# Substitutions at the interface of a nanobody with a DUF4326 protein

## The starting design

The target is a DUF4326 domain-containing protein, possibly represented here by a single domain, and the binder is a nanobody (VHH). No experimental measurements enter this work: all structures and binding effects are computational predictions.

Target sequence: MTKPVRLRLSRRAGFDLQAHSRQVNGLEAVNVARPGVWGNPFIVGKDGDRAYCVDLYKALLAGMIPLGKSVRHGELLAARLRVIAGIDRLRGKNLACWCALDGKPCHAEVLLDIANRPICEEVES

Starting nanobody sequence: QVQLQESGGGLVQAGGSLRLSCAASGRTSSILEMGWFRQAPGKEREFVAAILWRYGSTNYADSVKGRFTISRDNAKNTVYLQMNSLKPEDTAVYYCAALVLLSPFDASEYWGQGTQVTVSS

Predicted structure:
Amino acid sequence: MTKPVRLRLSRRAGFDLQAHSRQVNGLEAVNVARPGVWGNPFIVGKDGDRAYCVDLYKALLAGMIPLGKSVRHGELLAARLRVIAGIDRLRGKNLACWCALDGKPCHAEVLLDIANRPICEEVES
Amino acid sequence: QVQLQESGGGLVQAGGSLRLSCAASGRTSSILEMGWFRQAPGKEREFVAAILWRYGSTNYADSVKGRFTISRDNAKNTVYLQMNSLKPEDTAVYYCAALVLLSPFDASEYWGQGTQVTVSS
């Protein structure tokens, strides 16, 4: 089985995400950058640094709304529910965002891990 | 596993000040955020203030902005709530809460037992 990986989007003229993804490992890709269902609702510089916003995103997807964001409860719950409803569509696909491929935390890595978890763990909910 | 212990509550005259403390113990390295909520008799619990543990940025309920200040001492694993210009409507049980990331797929909220703040007119 080909392992899905995280890809970096490019602003270069002629960049084709699907062609790039297939060259890397033969898989289709999904753009998970903002704006959209897959974007991290926690903003670097407002909610923390990049690593911290990714940790908040992990907590959100695990079902916990950050304490200081309680006035955003409806917004954050809806964002989580849209991800949960669509996560199966990300299984087996490369995920692309703007973050550098530098080993630092990225919300696309969180989605990659969740979407590709073993099926028996996903069914128990 | 995180335990939270509040202290500093009591009876104070309107216009006065109190400082609440909440000490965290246990697996405190996994704390992402700490905060304060309050519950007056017959009312739903409401958000008061929160602080992002490592980043230090803060959020406040509109009703306490300018009067209350949340701060932290990372070395003591303690969060504080400085409450100034207290009003009778601030009377409530104040609860400390912590958001903890237990693993990449598991997060939990922990709560203290609460401390009573009573503001007399």

Residues are numbered sequentially along each chain, without an antibody numbering scheme.

The nanobody lies across a target helix that runs through Tyr52, Asp55 and Ala59, and over the loop that follows it. On the helix, target Tyr52 meets binder Leu32 of CDR1 and Leu52, Trp53, Arg54 and Tyr55 of CDR2, while target Asp55 forms a salt bridge with binder Arg54. In the loop, target Leu67 is surrounded by binder Glu33, Phe37, Phe47, Ala50, Ala97 and Glu109. CDR3 also covers target Met64 and extends, through binder Phe105, to target Asp113, Ile114 and Arg117.

Each design below is made from, and compared with, the best design up to that point, called the parent.

## L52I + W53F

Engineered into the starting design, L52I + W53F is predicted to loosen binding greatly. In the parent, binder Leu52 rests against target Tyr52, and the backbone of binder Trp53 forms a hydrogen bond with the same residue. The variant cannot be placed on the target with confidence. Isoleucine branches close to the backbone and phenylalanine is smaller than tryptophan, so either could disturb CDR2, but their effects cannot be separated. Neither is kept.

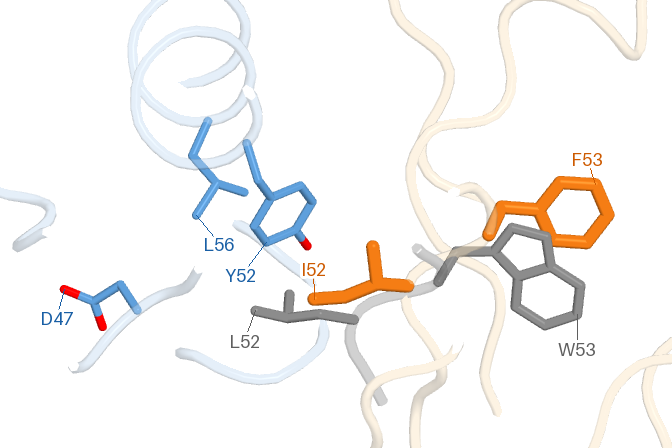
The L52I + W53F site with target Asp47, Tyr52 and Leu56; in the close-ups, old side chains are gray, new ones orange and target residues blue. Here and below, any dashes link polar atoms that lie close in one sampled model; a bond that most other predictions lack is treated as absent in the text.

## R54Y

The CDR2 substitution R54Y sharply weakens predicted binding. Binder Arg54 lies along target Tyr52 and pairs its positive charge with target Asp55. Tyrosine cannot form that salt bridge, which is a plausible cause, although the variant yields no reliable pose in which to check. Arg54 stays.

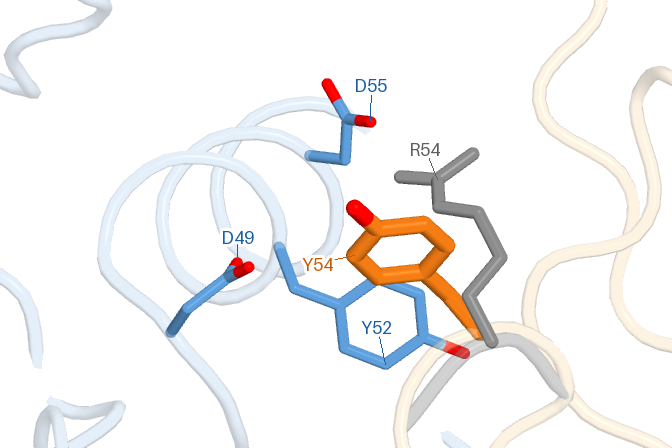
R54Y, with the variant laid onto the earlier design's pose, beside target Asp49, Tyr52 and Asp55.

## A97L

With A97L, the binder is expected to bind far less avidly. Binder Ala97, at the base of CDR3, is among the residues enclosing target Leu67, and no dependable complex emerges once it becomes leucine. A methyl group probably leaves room for the target side chain that a leucine would take up. The substitution is discarded.

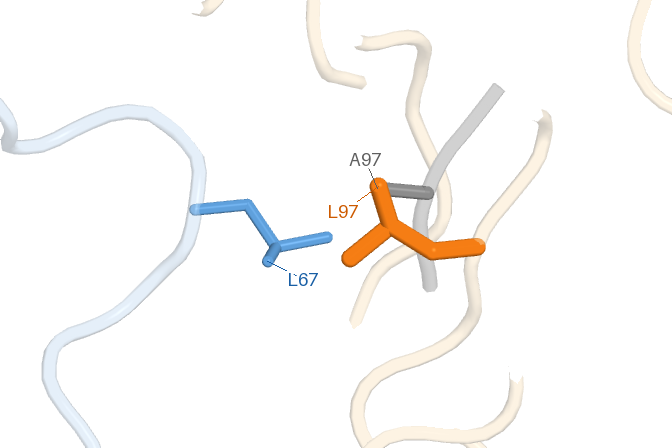
A97L beside target Leu67.

## E109Y

In terms of predicted binding, E109Y is an improvement over the parent. Binder Glu109, in CDR3, touches target Met64 and Leu67. Tyrosine keeps these contacts and adds a hydrogen bond to the backbone of target Ile65; elsewhere, binder Leu32 comes to pack against target Tyr52. An aromatic ring likely suits this hydrophobic patch better than a carboxylate does, while the hydroxyl finds a polar partner in the main chain. This design becomes the parent.

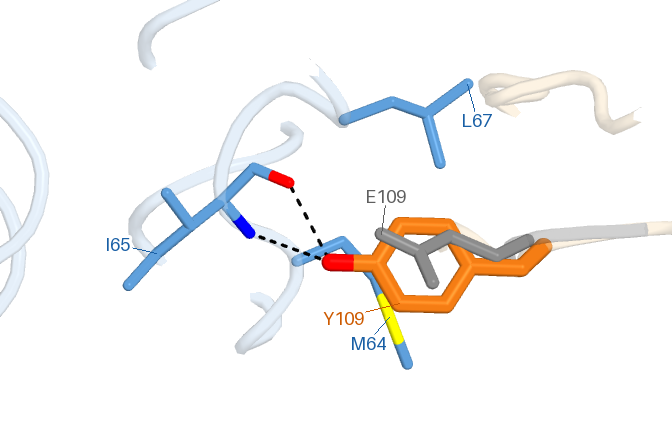
E109Y with target Met64, Ile65 and Leu67.

## L52M

Introduced into the new parent, L52M tightens binding in the model. Where binder Leu52 touches only target Tyr52, methionine also reaches target Leu56 and Lys69, although binder Leu32 gives up its packing against Tyr52. The longer, unbranched side chain appears able to extend into the space between the target's helix and loop. L52M is carried forward alongside E109Y.

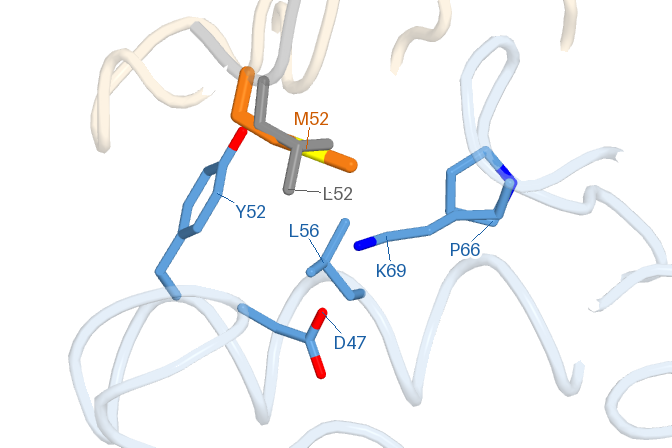
L52M with target Asp47, Tyr52, Leu56, Pro66 and Lys69.

## R54Y

In the parent carrying E109Y and L52M, the CDR2 substitution R54Y greatly weakens computed binding. Binder Tyr54 makes no lasting contact with the target, so both the packing against target Tyr52 and the salt bridge to target Asp55 disappear. Other binder residues let go as well: Ala50 leaves target Leu67, Trp53 loses its backbone hydrogen bond to target Tyr52, and Tyr55 loses one to the backbone of target Gly45. This suggests that the arginine helps seat CDR2 as a whole, and it is retained.

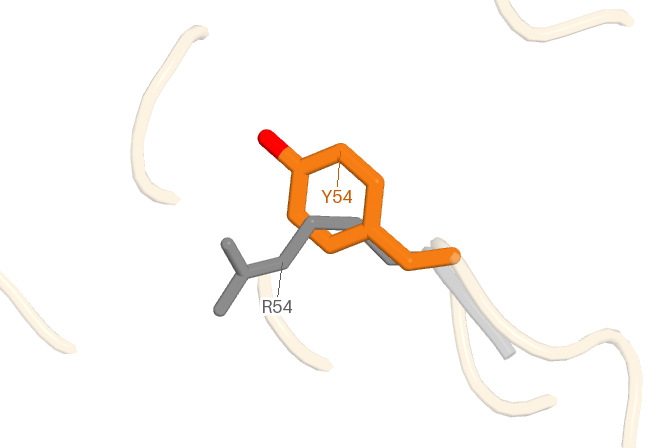
R54Y, with the old binder laid onto the new pose and no target residue close enough to be drawn.

## F105L

With F105L, the binder is predicted to bind about as well as before. Binder Phe105, in CDR3, lies against target Asp113, Ile114 and Arg117. Leucine holds on to the latter two and exchanges Asp113 for target Leu61. The site thus seems to accept a hydrophobic side chain without requiring an aromatic ring. With nothing gained, the parent keeps Phe105.

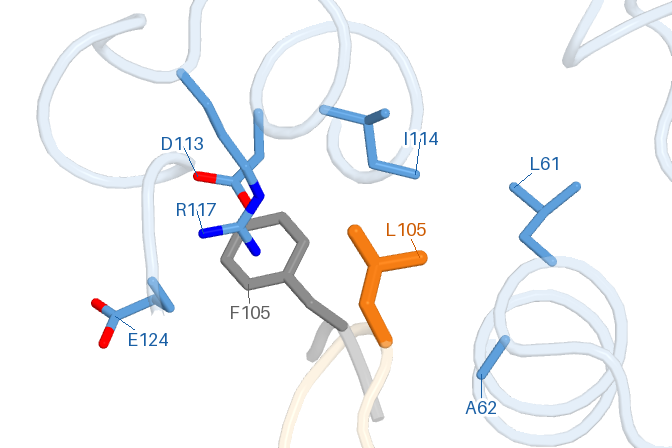
F105L with target Leu61, Ala62, Asp113, Ile114, Arg117 and Glu124.

## R54Y + F105L

For predicted binding, R54Y + F105L is a step backward from the parent. Here binder Tyr54 does find the target, touching Gly48, Asp49 and Tyr52 and making a backbone hydrogen bond to Tyr52, but the salt bridge to target Asp55 is absent. Binder Leu105 touches target Ile114 and Arg117, while binder Leu99 and Leu101 lose target Pro66 and Ala59, respectively.

Since F105L alone changes little, R54Y is the likelier cause. The contacts do not establish why the pair suffers less than R54Y alone. The parent is unchanged.

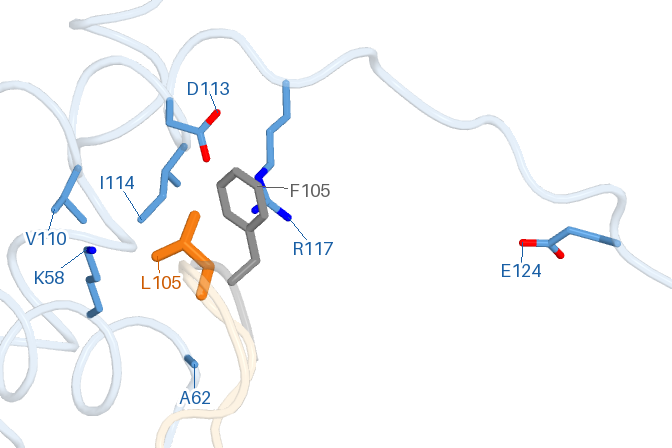
The F105L site of the double substitution, with target Lys58, Ala62, Val110, Asp113, Ile114, Arg117 and Glu124.

## S30G + P104R

Built into the parent, S30G + P104R is computed to tighten binding. Binder position 30, in CDR1, has no persistent target contact as either serine or glycine. In CDR3, binder Pro104 only grazes target Lys58, whereas Arg104 packs against target Asp113 and forms a salt bridge with it. Binder Leu32 also regains its packing against target Tyr52.

The new charge pair is the most visible explanation, but glycine may alter the conformation of CDR1, and neither substitution is tested alone. Both pass into the new parent.

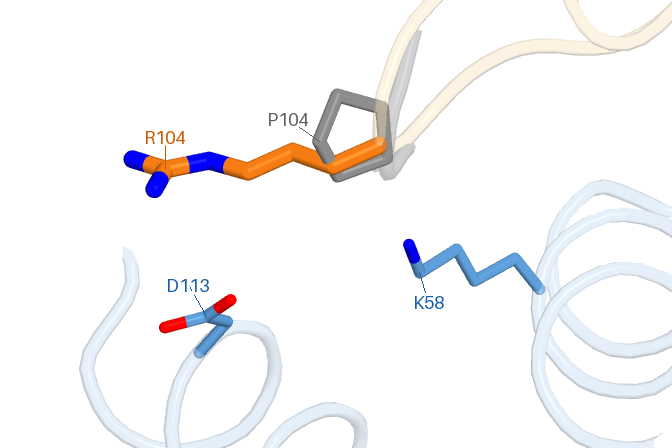
The P104R site with target Lys58 and Asp113.

## A98G

The CDR3 substitution A98G leaves predicted binding essentially as it is. Binder residue 98 makes only glancing contact with target Leu67, with or without its methyl group, which therefore seems to contribute little. The parent retains alanine.

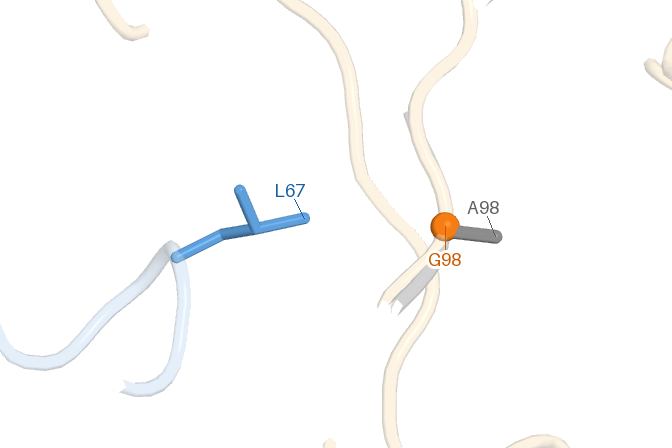
A98G near target Leu67.

## Y109E

With Y109E, which restores the starting residue, the binder is expected to bind less avidly. Binder Glu109 still touches target Met64 and Leu67, but loses the tyrosine's packing against target Ile65 and the hydrogen bond to its backbone. The reversal supports the earlier reading of E109Y, now in a different background. Tyr109 remains.

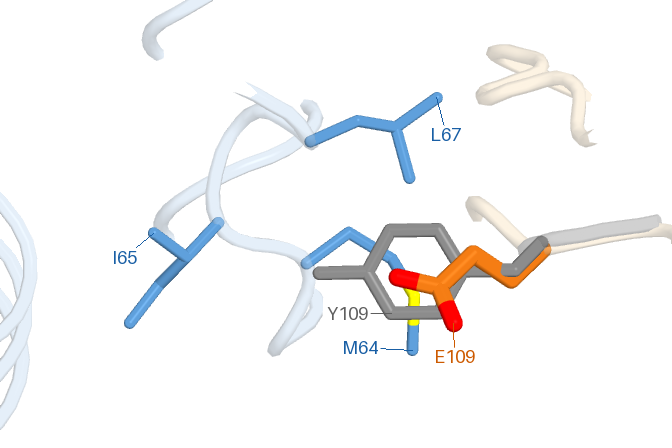
Y109E with target Met64, Ile65 and Leu67.

## E33P

In terms of modelled binding, E33P is a large step backward. Binder Glu33, in CDR1, packs against target Pro66 and Leu67 and forms hydrogen bonds with the backbone of target Leu67 and Gly68. The proline variant has no trustworthy placement on the target. Its side chain cannot make those bonds and also constrains the binder's own backbone, and either effect could be responsible. Glu33 is kept.

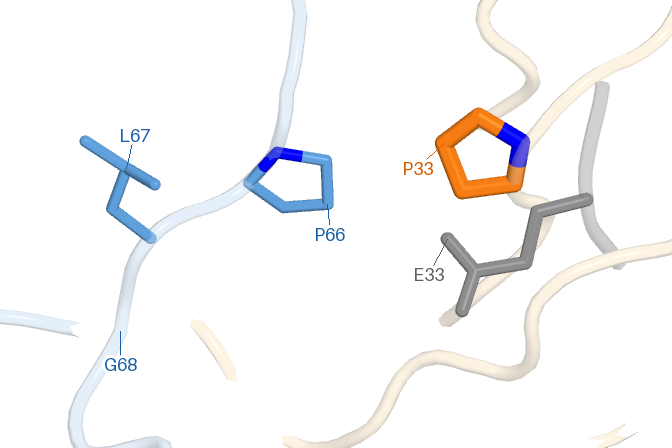
E33P with target Pro66, Leu67 and Gly68.

## N59W

Engineered into the parent, N59W loosens predicted binding. Binder Asn59, in CDR2, sits against target Gly68, and tryptophan does the same without finding another partner. The contacts alone do not account for the decline, though a bulky ring may be hard to fit against this loop. The substitution is dropped.

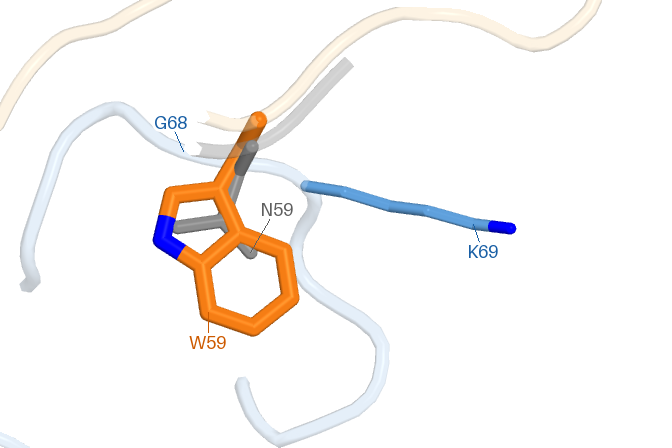
N59W with target Gly68 and Lys69.

## Y109W

The CDR3 substitution Y109W is predicted to weaken binding severely. Binder Trp109 retains target Leu67 but loses Met64, Ile65 and the hydrogen bond to the Ile65 backbone. The wider interface shifts too: binder Phe47, Ala97 and Leu101 lose target Gly68, Leu67 and Ala59, respectively. In exchange, binder Met52 reaches target Pro66, and binder Asn59 forms hydrogen bonds with target Ser70 and the backbone of Leu67, but these do not compensate.

Together with the glutamate results, this suggests that the site depends on tyrosine's particular shape and hydroxyl, and that aromatic character is not enough. Tyr109 stays.

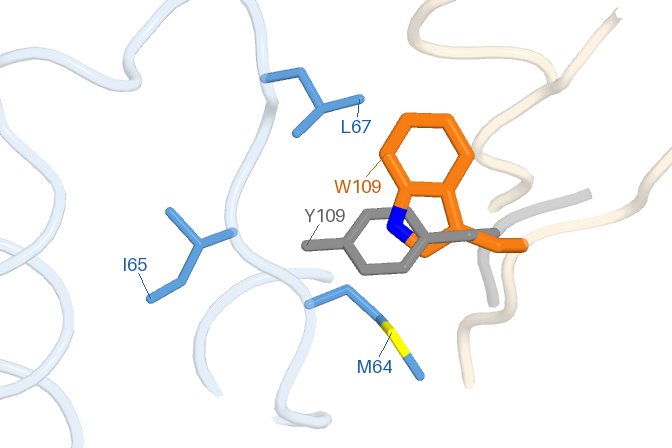
Y109W with target Met64, Ile65 and Leu67.

## L101F

With L101F, the modelled binder holds the target much less avidly. Binder Leu101, in CDR3, lies on the target helix at Asp55, Lys58 and Ala59, and phenylalanine loses the contact with Asp55. CDR2 also slips, as binder Met52 loses target Leu56, and both the Trp53 backbone hydrogen bond and the Arg54 packing at target Tyr52 disappear. The larger ring may push the binder away from the helix. Leu101 is retained.

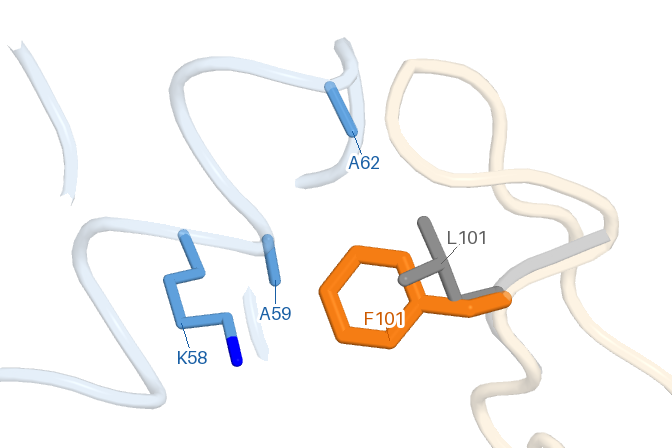
L101F, with the old binder laid onto the new pose, beside target Lys58, Ala59 and Ala62.

## L32F

As a prediction of binding, L32F falls far below the parent. Binder Leu32, in CDR1, fits against target Tyr52, Asp55 and Leu56 and makes a backbone hydrogen bond to Tyr52. With phenylalanine, the model settles on no convincing complex. As at binder position 101, a rigid ring is probably too large for the space against the helix. The substitution is not adopted.

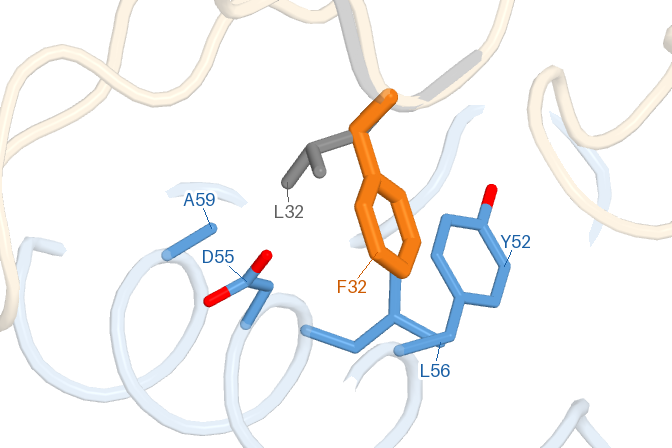
L32F, with the variant laid onto the earlier design's pose, beside target Tyr52, Asp55, Leu56 and Ala59.

## The final design

The best design carries S30G + L52M + P104R + Y109 in place of the starting residues, the last introduced as E109Y. It is predicted to bind far better than the starting nanobody, and its interface is modelled with confidence.

Final nanobody sequence: QVQLQESGGGLVQAGGSLRLSCAASGRTSGILEMGWFRQAPGKEREFVAAIMWRYGSTNYADSVKGRFTISRDNAKNTVYLQMNSLKPEDTAVYYCAALVLLSRFDASYYWGQGTQVTVSS

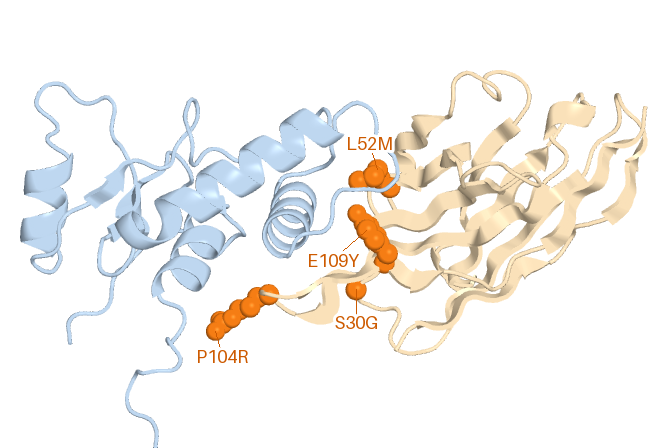
The whole final complex, with the target pale blue, the binder pale orange and the side chains that differ from the start as orange spheres.

## What the target asks of a binder

Along the target helix, the predictions favor aliphatic side chains: leucine at binder positions 32 and 101, and methionine at 52, which reaches target Tyr52 and Leu56. They also favor arginine at binder position 54, opposite target Asp55.

At the target loop, they favor a hydrophobic enclosure for Leu67, with a small residue at binder position 97, and hydrogen bonds to the loop's backbone from binder Glu33 and Tyr109. Near target Ile114, binder position 105 accepts phenylalanine or leucine. Arginine at binder position 104 is a promising partner for target Asp113, although its predicted benefit is seen only together with S30G.

The predictions disfavor added bulk at binder positions 32, 59, 97 and 101, proline at 33, tyrosine at 54, glutamate or tryptophan at 109, and the pair L52I + W53F. Overall, they favor side chains that fit the available space and supply a specific hydrogen bond or complementary charge where the target offers a partner.